Biochemist: The target is a DUF3471 domain-containing protein from Psychroserpens burtonensis: MGNYFSEELETNYTFALENKALKLSYYNNLDITLYPVEINKFGNQNRTLYHFTTNKSGKIIGMLLSCDGQVGNIEFIKDQTQD

The starting antibody Fv, numbered sequentially along each chain, is: VH: QVQLQQSGADLVRPGASVKLSCTASGFSIFIHSMHWVKQRPEQGLEWIGRILPLIGGIKYAPKFQDKATLTADTSSNTAYLQLSSLTSEDTAVYYCGRSVRLDSWGQGTTLTVSS VL: DIVMTQSQKLMSTSVGDRVSITCKASQIVKNKVAWYQQKPGQSPKPLIYLASKRFTGVPDRFTGSGSGTDFTLTINNVQSDDLADYFCLQRYAYPYTFGAGTKLELK

Co-folded model of the target and the binder:
Amino acid sequence: MGNYFSEELETNYTFALENKALKLSYYNNLDITLYPVEINKFGNQNRTLYHFTTNKSGKIIGMLLSCDGQVGNIEFIKDQTQD
Amino acid sequence: QVQLQQSGADLVRPGASVKLSCTASGFSIFIHSMHWVKQRPEQGLEWIGRILPLIGGIKYAPKFQDKATLTADTSSNTAYLQLSSLTSEDTAVYYCGRSVRLDSWGQGTTLTVSS
Amino acid sequence: DIVMTQSQKLMSTSVGDRVSITCKASQIVKNKVAWYQQKPGQSPKPLIYLASKRFTGVPDRFTGSGSGTDFTLTINNVQSDDLADYFCLQRYAYPYTFGAGTKLELK
Repeated sequence: MGNYFSEELETNYTFALENKALKLSYYNNLDITLYPVEINKFGNQNRTLYHFTTNKSGKIIGMLLSCDGQVGNIEFIKDQTQD
Repeated sequence: QVQLQQSGADLVRPGASVKLSCTASGFSIFIHSMHWVKQRPEQGLEWIGRILPLIGGIKYAPKFQDKATLTADTSSNTAYLQLSSLTSEDTAVYYCGRSVRLDSWGQGTTLTVSS
Repeated sequence: DIVMTQSQKLMSTSVGDRVSITCKASQIVKNKVAWYQQKPGQSPKPLIYLASKRFTGVPDRFTGSGSGTDFTLTINNVQSDDLADYFCLQRYAYPYTFGAGTKLELK
């Protein structure tokens, strides 16, 4: 899934697929396991939703992070250097 | 409506510790970065550090690395700044802010360190 | 640490004027500069981020410009409500650093 950068947080989140679950990592520690909710949407019981966004060809270009169904979200841009 | 409500003014003795709080409403601190800033009239604004509660990521300005401890309680939507070994140099107004843009600021907490 | 220099500590102006407040970084900070307004007894209020983008609710008479090391906050048609201290901030490199501020007052 790759690296995603948020300008608003000034940090990278890294995602990898593993047995139909998504692993979020931050540097060399902390893995957070996320489960599919819908196509390109992952979450866990801890109130967060990760919505991966695509271009017209279906290529993932970014991700929107939200919490508790609140209107605001945090935008991440996918690092395209590993495609 | 996004708001950051900080704890009230505090008067403490040198050598003590204090824990300042910043409670958010209108957003969850869990997915945001929460920042702390010190203000003194002659030294201006100084960035202390930030915390990313979701991943437990913390950064401090080097000047504050041995002075400040940032924590968060996501169940109460509250960020904390603990200051240790207080001296008169710690007398200041302390602000919390949201995100690297500092797009929302708390009202400030005045800390007075006096013998 | 990156030093943000606001060379004017005090600027006098009149209502209706155009004022430019400058901020110079000691190193290249690209466009990672923000501007804040602070009135006595209040917390800073966000004006500009990424050198030139207005925060929501900020009047369009506030404009930001610059990149690299030289940054400017311009206030067109100054109002009495604009009398305050103005600070720049760089967030290109840790630690983030503020300018010392420019106070805007009426003649």

Structural biologist: All the structures and outcomes here are computed predictions, and none has been checked by experiment.

Biochemist: What does the first trial, VH Leu52 to Met in CDR-H2, do?

Structural biologist: It is predicted to be tolerated, with no real change, so the starting design remains the running best. Leucine rests against the target's Leu9, Thr11 and Tyr26, while methionine only grazes the latter two. A snug fit here seems dispensable.

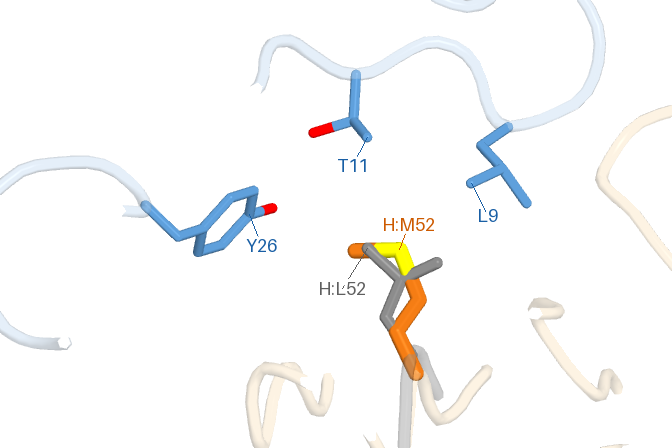
VH Leu52 to Met beside target Leu9, Thr11 and Tyr26, with the old side chain gray, the new one orange and target residues blue. Throughout, dashed lines are the polar contacts of just the one model drawn; a bond that most other predictions lack is treated as absent in the text.

Biochemist: And VH Ser28 to Pro in CDR-H1, with VH Leu52 to Ile?

Structural biologist: The pair comes out level in the prediction and is not kept. Proline retains serine's contact with target Cys67 and adds Gln70, while isoleucine sits more loosely than leucine. VH His32 gains a hydrogen bond to target Glu8, and VL Lys32 a salt bridge to target Glu10, without net benefit.

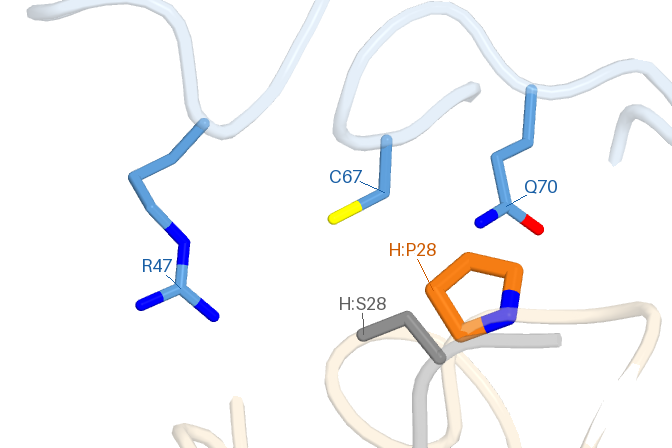
VH Ser28 to Pro with target Arg47, Cys67 and Gln70.

Biochemist: What about VH Arg50 to Leu, in CDR-H2?

Structural biologist: That is a large predicted loss, with no reliable bound arrangement. The arginine merely brushes target Tyr26, so its contacts don't explain this. Its charge may suit the acidic target, or it may support the antibody's loops.

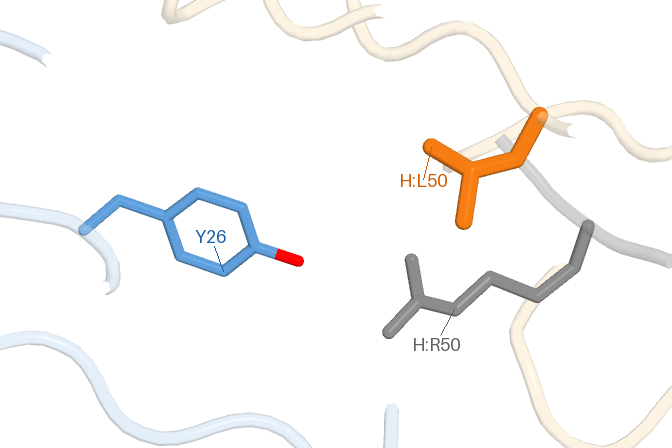
VH Arg50 to Leu near target Tyr26.

Biochemist: Suppose VH Ile31 goes to Phe and VH Ile55 to Tyr.

Structural biologist: Together they are predicted to be severely damaging, and the antibody cannot be placed with confidence. VH Ile31, in CDR-H1, normally nestles against target Leu65, Ser66, Cys67 and Ile74; VH Ile55, in CDR-H2, meets target Tyr13, Tyr26 and Leu30. Aromatic rings may crowd these largely hydrophobic patches, but either replacement could be responsible.

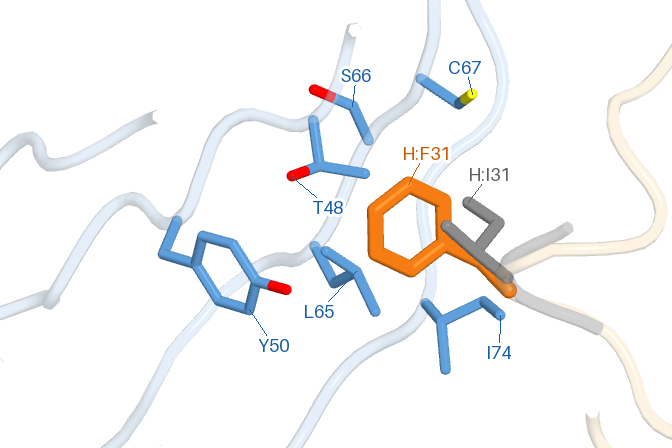
VH Ile31 to Phe, laid onto the earlier pose, with target Leu65, Ser66, Cys67 and Ile74.

Biochemist: How does VH Ile55 to Leu fare?

Structural biologist: It is predicted to bind more weakly than the starting design. Leucine keeps target Tyr13 and Tyr26 but trades Leu30 for Leu24 and Ile32, and neighboring VH Leu54 loses its own contact with that Ile32. These side chains are isomers, so shape probably matters: isoleucine branches at the beta carbon, closer to the backbone.

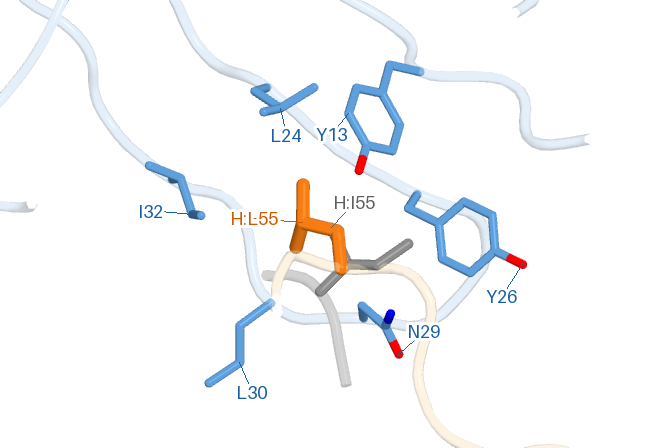
VH Ile55 to Leu among target Tyr13, Leu24, Tyr26, Leu30 and Ile32.

Biochemist: And VH Ile55 to Leu combined with VL Tyr96 to Arg, in CDR-L3?

Structural biologist: This comes out behind in the prediction. Arginine turns tyrosine's hydrogen bond with target Glu10 into a salt bridge, and VL Tyr94 also bonds to that glutamate. But the leucine now meets only target Thr11 and Tyr26, and VH Leu54 leaves target Tyr13 and Ile32. The added polar contacts apparently cannot offset the disturbed packing.

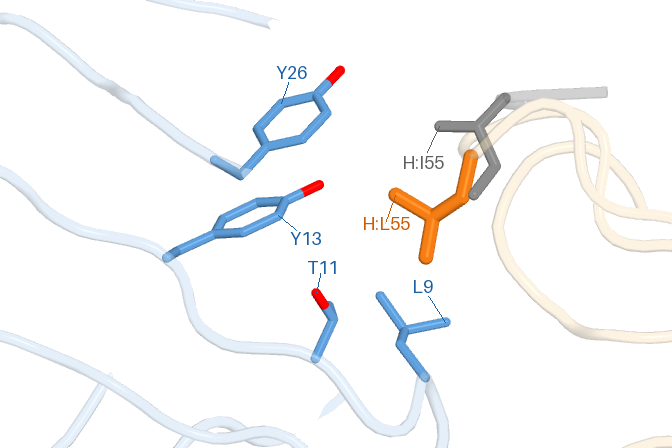
VH Ile55 to Leu with target Thr11, Tyr13 and Tyr26, the old binder laid onto the new pose.

Biochemist: What happens with VH Phe30 to His and VH Ile31 to Lys?

Structural biologist: They are predicted to impair binding severely, leaving no dependable model of the complex. The phenylalanine lay against target Thr48, and the isoleucine on the patch around target Leu65 and Ile74. Burying lysine's charge there would be costly, though histidine may share the blame.

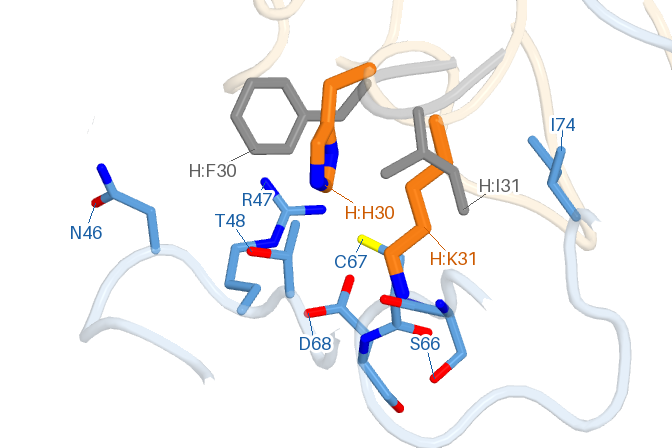
VH Phe30 to His and Ile31 to Lys, laid onto the earlier pose, near target Thr48, Cys67 and Ile74.

Biochemist: What of VH Phe30 to Leu?

Structural biologist: It is predicted to improve binding and becomes the running best. Where phenylalanine touched target Thr48, leucine lies against Arg47 and Cys67. The smaller hydrophobic side chain may let CDR-H1 settle better; in this model VH Ser28 also hydrogen-bonds to target Arg47 and, through a backbone contact, Gln70.

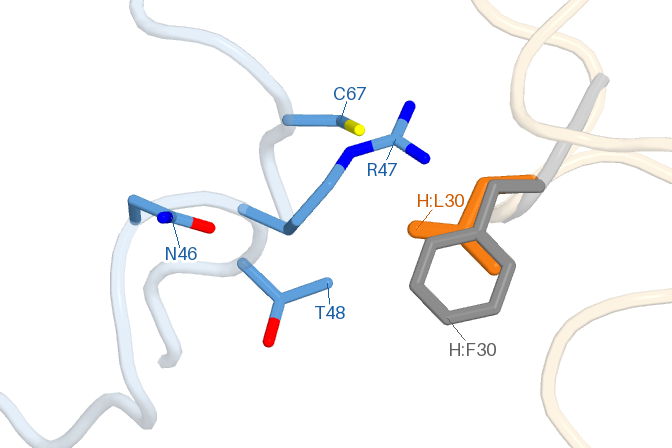
VH Phe30 to Leu with target Arg47, Thr48 and Cys67.

Biochemist: On that design, what do VH Ser33 to Met and VH Gly57 to Phe give?

Structural biologist: A predicted loss, so neither is kept. Phenylalanine, in CDR-H2, lies against target Tyr26, which glycine scarcely reached. Methionine, in CDR-H1, only skims target Leu9, much as serine did. Meanwhile VH Leu52 loses that Leu9, and VL Arg91 its salt bridge to target Glu7. Added bulk may nudge this target loop away, but the replacements cannot be separated.

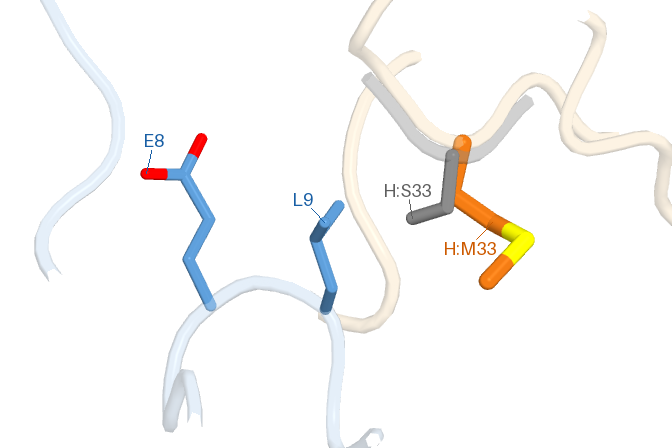
VH Ser33 to Met near target Glu8 and Leu9.

Biochemist: How about VH Ser28 to Pro with VH Ile55 to Thr?

Structural biologist: Both together are predicted to be tolerated, leaving the running best unchanged. Proline gives up serine's hydrogen bonds but stays on target Cys67, and VH Leu30 picks up target Thr48. Threonine preserves isoleucine's contacts with target Tyr13, Tyr26 and Leu30. It is more polar but also beta-branched, which supports the argument from shape.

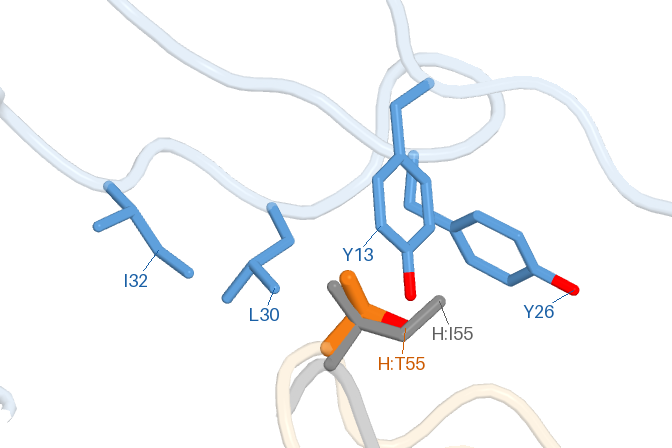
VH Ile55 to Thr with target Tyr13, Tyr26, Leu30 and Ile32.

Biochemist: And VH Arg50 to Phe with VH Ile55 to Tyr?

Structural biologist: The variant falls far behind in the prediction, and no convincing complex emerges. Both original residues lie by target Tyr26, the isoleucine more closely. Losing the arginine was already harmful by itself, so this says little about tyrosine.

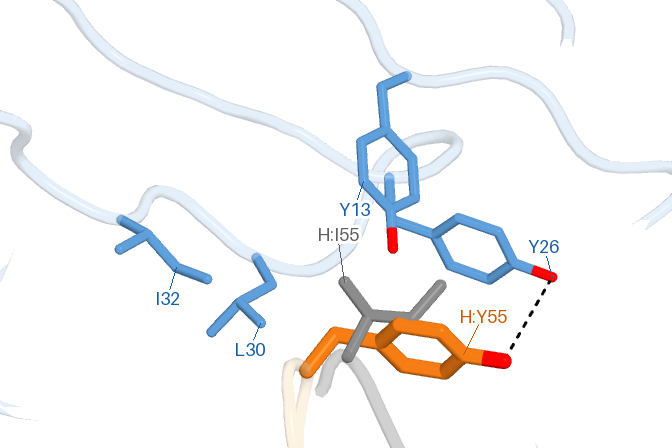
VH Ile55 to Tyr with target Tyr13, Tyr26, Leu30 and Ile32.

Biochemist: What does VH Ser28 to Trp do?

Structural biologist: Predicted binding is essentially unchanged, and serine stays. Tryptophan loses the hydrogen bond to target Arg47, keeps the backbone bond with Gln70, and leans on Cys67 and Gln70. VH Leu30 shifts from target Arg47 to Asn46 and Thr48. This position seems to have room for very different side chains.

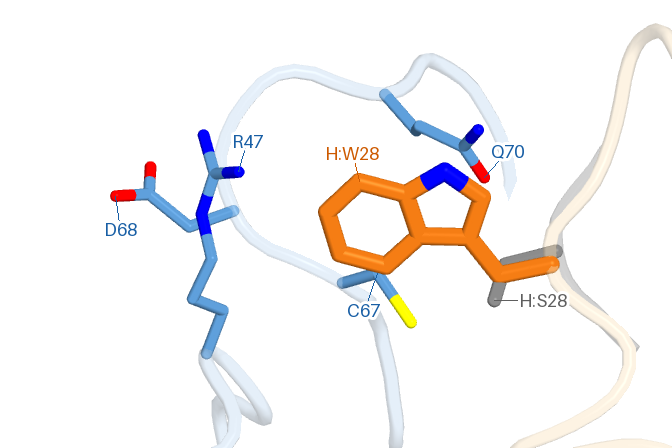
VH Ser28 to Trp with target Arg47, Cys67, Asp68 and Gln70.

Biochemist: What comes of VH Leu52 to Ile with VH Ile55 to Val?

Structural biologist: They bring a predicted gain, and both enter the running best. Isoleucine keeps target Thr11 but lets go of Leu9. Valine, smaller yet still beta-branched, holds target Tyr13, Tyr26 and Leu30, while VH Leu54 loses that Tyr13. The contacts alone don't explain the gain; the loop may fit with less strain, and neither replacement can take sole credit.

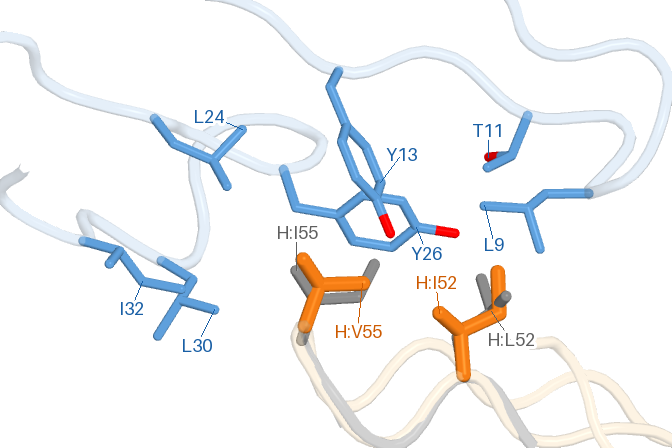
VH Leu52 to Ile and Ile55 to Val with target Leu9, Thr11, Tyr13, Tyr26 and Leu30.

Biochemist: And VH Gly57 to Phe with VH Arg101 to Tyr, in CDR-H3?

Structural biologist: This variant is predicted to bind more tightly and becomes the running best. Phenylalanine again reaches target Tyr26. The arginine, paired with target Glu7 at the start, has no stable partner by this stage, whereas tyrosine lies against Glu8. VH Arg50 gains hydrogen bonds to the backbone of target Leu9 and Glu10, and VH Ser28 one to target Asp68, although VH Val100 loses target Leu9. Both rings plausibly fill unused space, but phenylalanine also appeared in a losing pair, so its own contribution is uncertain.

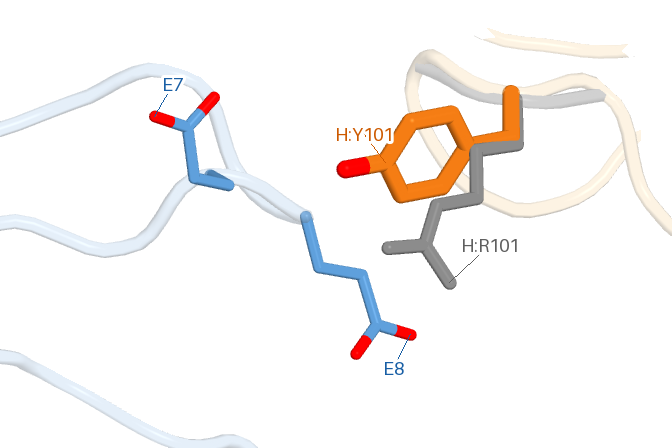
VH Arg101 to Tyr with target Glu7 and Glu8.

Biochemist: What about VH Ile31 to Leu with VL Tyr94 to Arg?

Structural biologist: That pair is predicted to be highly damaging, with no trustworthy placement on the target. The tyrosine, in CDR-L3, only grazed target Glu10, while the isoleucine fitted against target Leu65, Ser66, Cys67 and Ile74. I suspect that patch needs isoleucine's shape, but the arginine could also be disruptive.

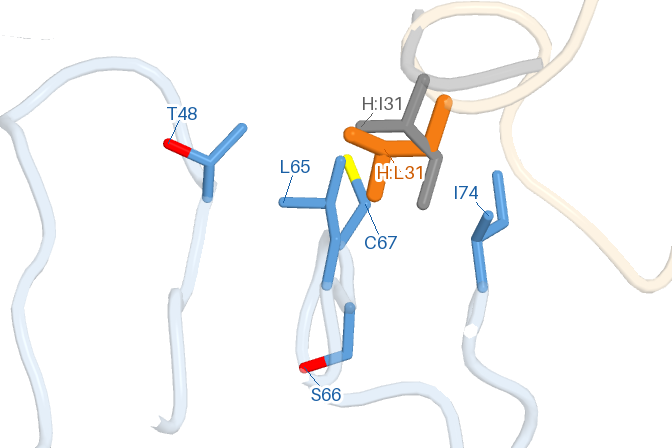
VH Ile31 to Leu, laid onto the earlier pose, with target Leu65, Ser66, Cys67 and Ile74.

Biochemist: How do VH Ser33 to Thr and VL Arg91 to Ile fare?

Structural biologist: The predicted loss is large, and the binding mode becomes uncertain. The serine hardly met target Leu9, but the arginine, in CDR-L3, formed a salt bridge with target Glu10. Isoleucine cannot supply that charge, making it the likelier cause.

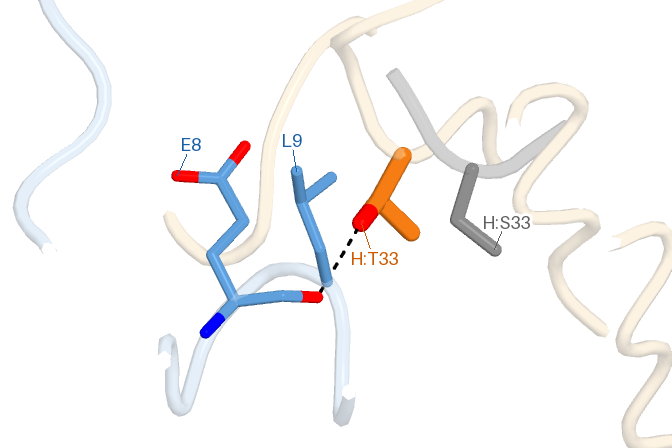
VH Ser33 to Thr near target Glu8 and Leu9.

Biochemist: And VH Leu54 to Gln with VH Ser99 to Ala?

Structural biologist: They are predicted to impair binding. Leucine touches target Tyr13 and Ile32 in the running best; glutamine keeps Ile32 and hydrogen-bonds to Tyr50, but loses Tyr13. In CDR-H3, alanine retains little of serine's contact with target Glu8. The new bond apparently does not repay the lost packing.

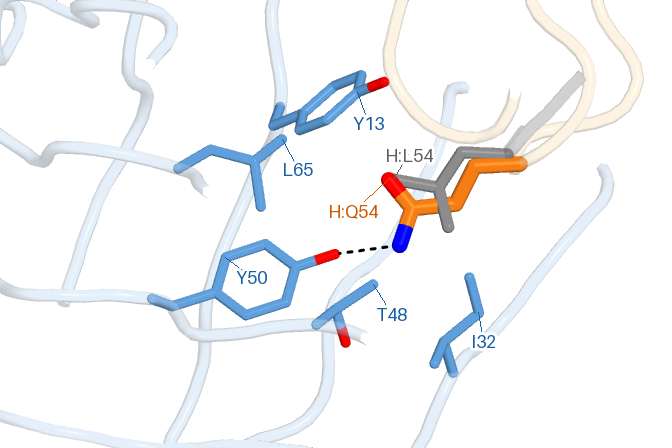
VH Leu54 to Gln with target Tyr13, Ile32 and Tyr50.

Biochemist: What does VL Arg91 to Met do?

Structural biologist: It comes out far behind in the prediction. Methionine is long but uncharged, and finds no lasting partner in place of the salt bridge to target Glu10. VL Tyr96 and VH Arg50 also lose their hydrogen bonds to that residue, and VH Ser28 its bond to target Asp68. This single replacement suggests that the arginine anchors a wider polar network.

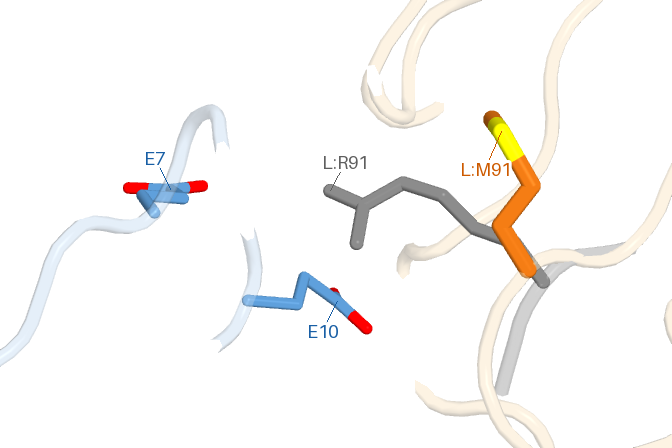
VL Arg91 to Met with target Glu7 and Glu10.

Biochemist: Which design is best overall?

Structural biologist: The one carrying VH Leu30, Ile52, Val55, Phe57 and Tyr101, with VL unchanged. It shows a large predicted gain over the start and a confidently modelled interface. Its sequence is: VH: QVQLQQSGADLVRPGASVKLSCTASGFSILIHSMHWVKQRPEQGLEWIGRIIPLVGFIKYAPKFQDKATLTADTSSNTAYLQLSSLTSEDTAVYYCGRSVYLDSWGQGTTLTVSS VL: DIVMTQSQKLMSTSVGDRVSITCKASQIVKNKVAWYQQKPGQSPKPLIYLASKRFTGVPDRFTGSGSGTDFTLTINNVQSDDLADYFCLQRYAYPYTFGAGTKLELK

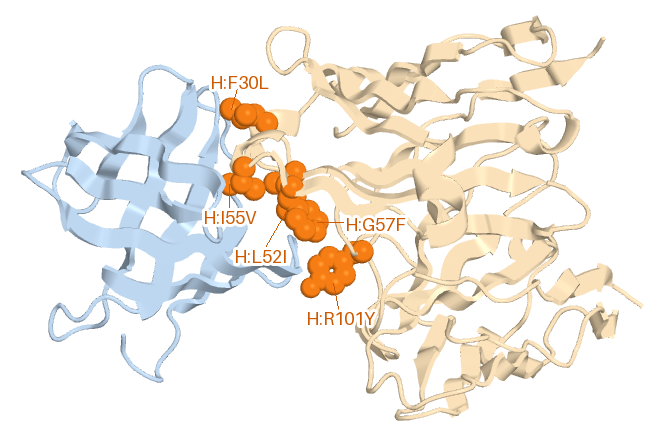
The final complex, with the target pale blue, the binder pale orange and side chains differing from the start as orange spheres.

Biochemist: So what does this target want from a binder?

Structural biologist: At target Glu10, the predictions favor positive and polar partners: VL Arg91 for the salt bridge, VL Tyr96 for a hydrogen bond and VH Arg50 for the backbone. Alongside, VH Val100 pairs backbone to backbone with target Glu8, which VH Ser99 and Tyr101 also touch.

Elsewhere they favor well-fitted hydrophobic side chains: VH Ile31 against target Leu65 and Ile74, VH Leu30 by target Arg47 and Cys67, VH Leu54 on target Tyr13 and Ile32, and a compact beta-branched residue at VH 55 against target Tyr13, Tyr26 and Leu30. VH Phe57 can cover that Tyr26, while VH 28 and 52 allow some variety.

They argue most directly against hydrophobic replacements for VH Arg50 or VL Arg91, and against leucine at VH 55. On evidence from paired replacements only, they also disfavor changing VH Ile31 or Ser33, glutamine at VH 54 and tyrosine at VH 55.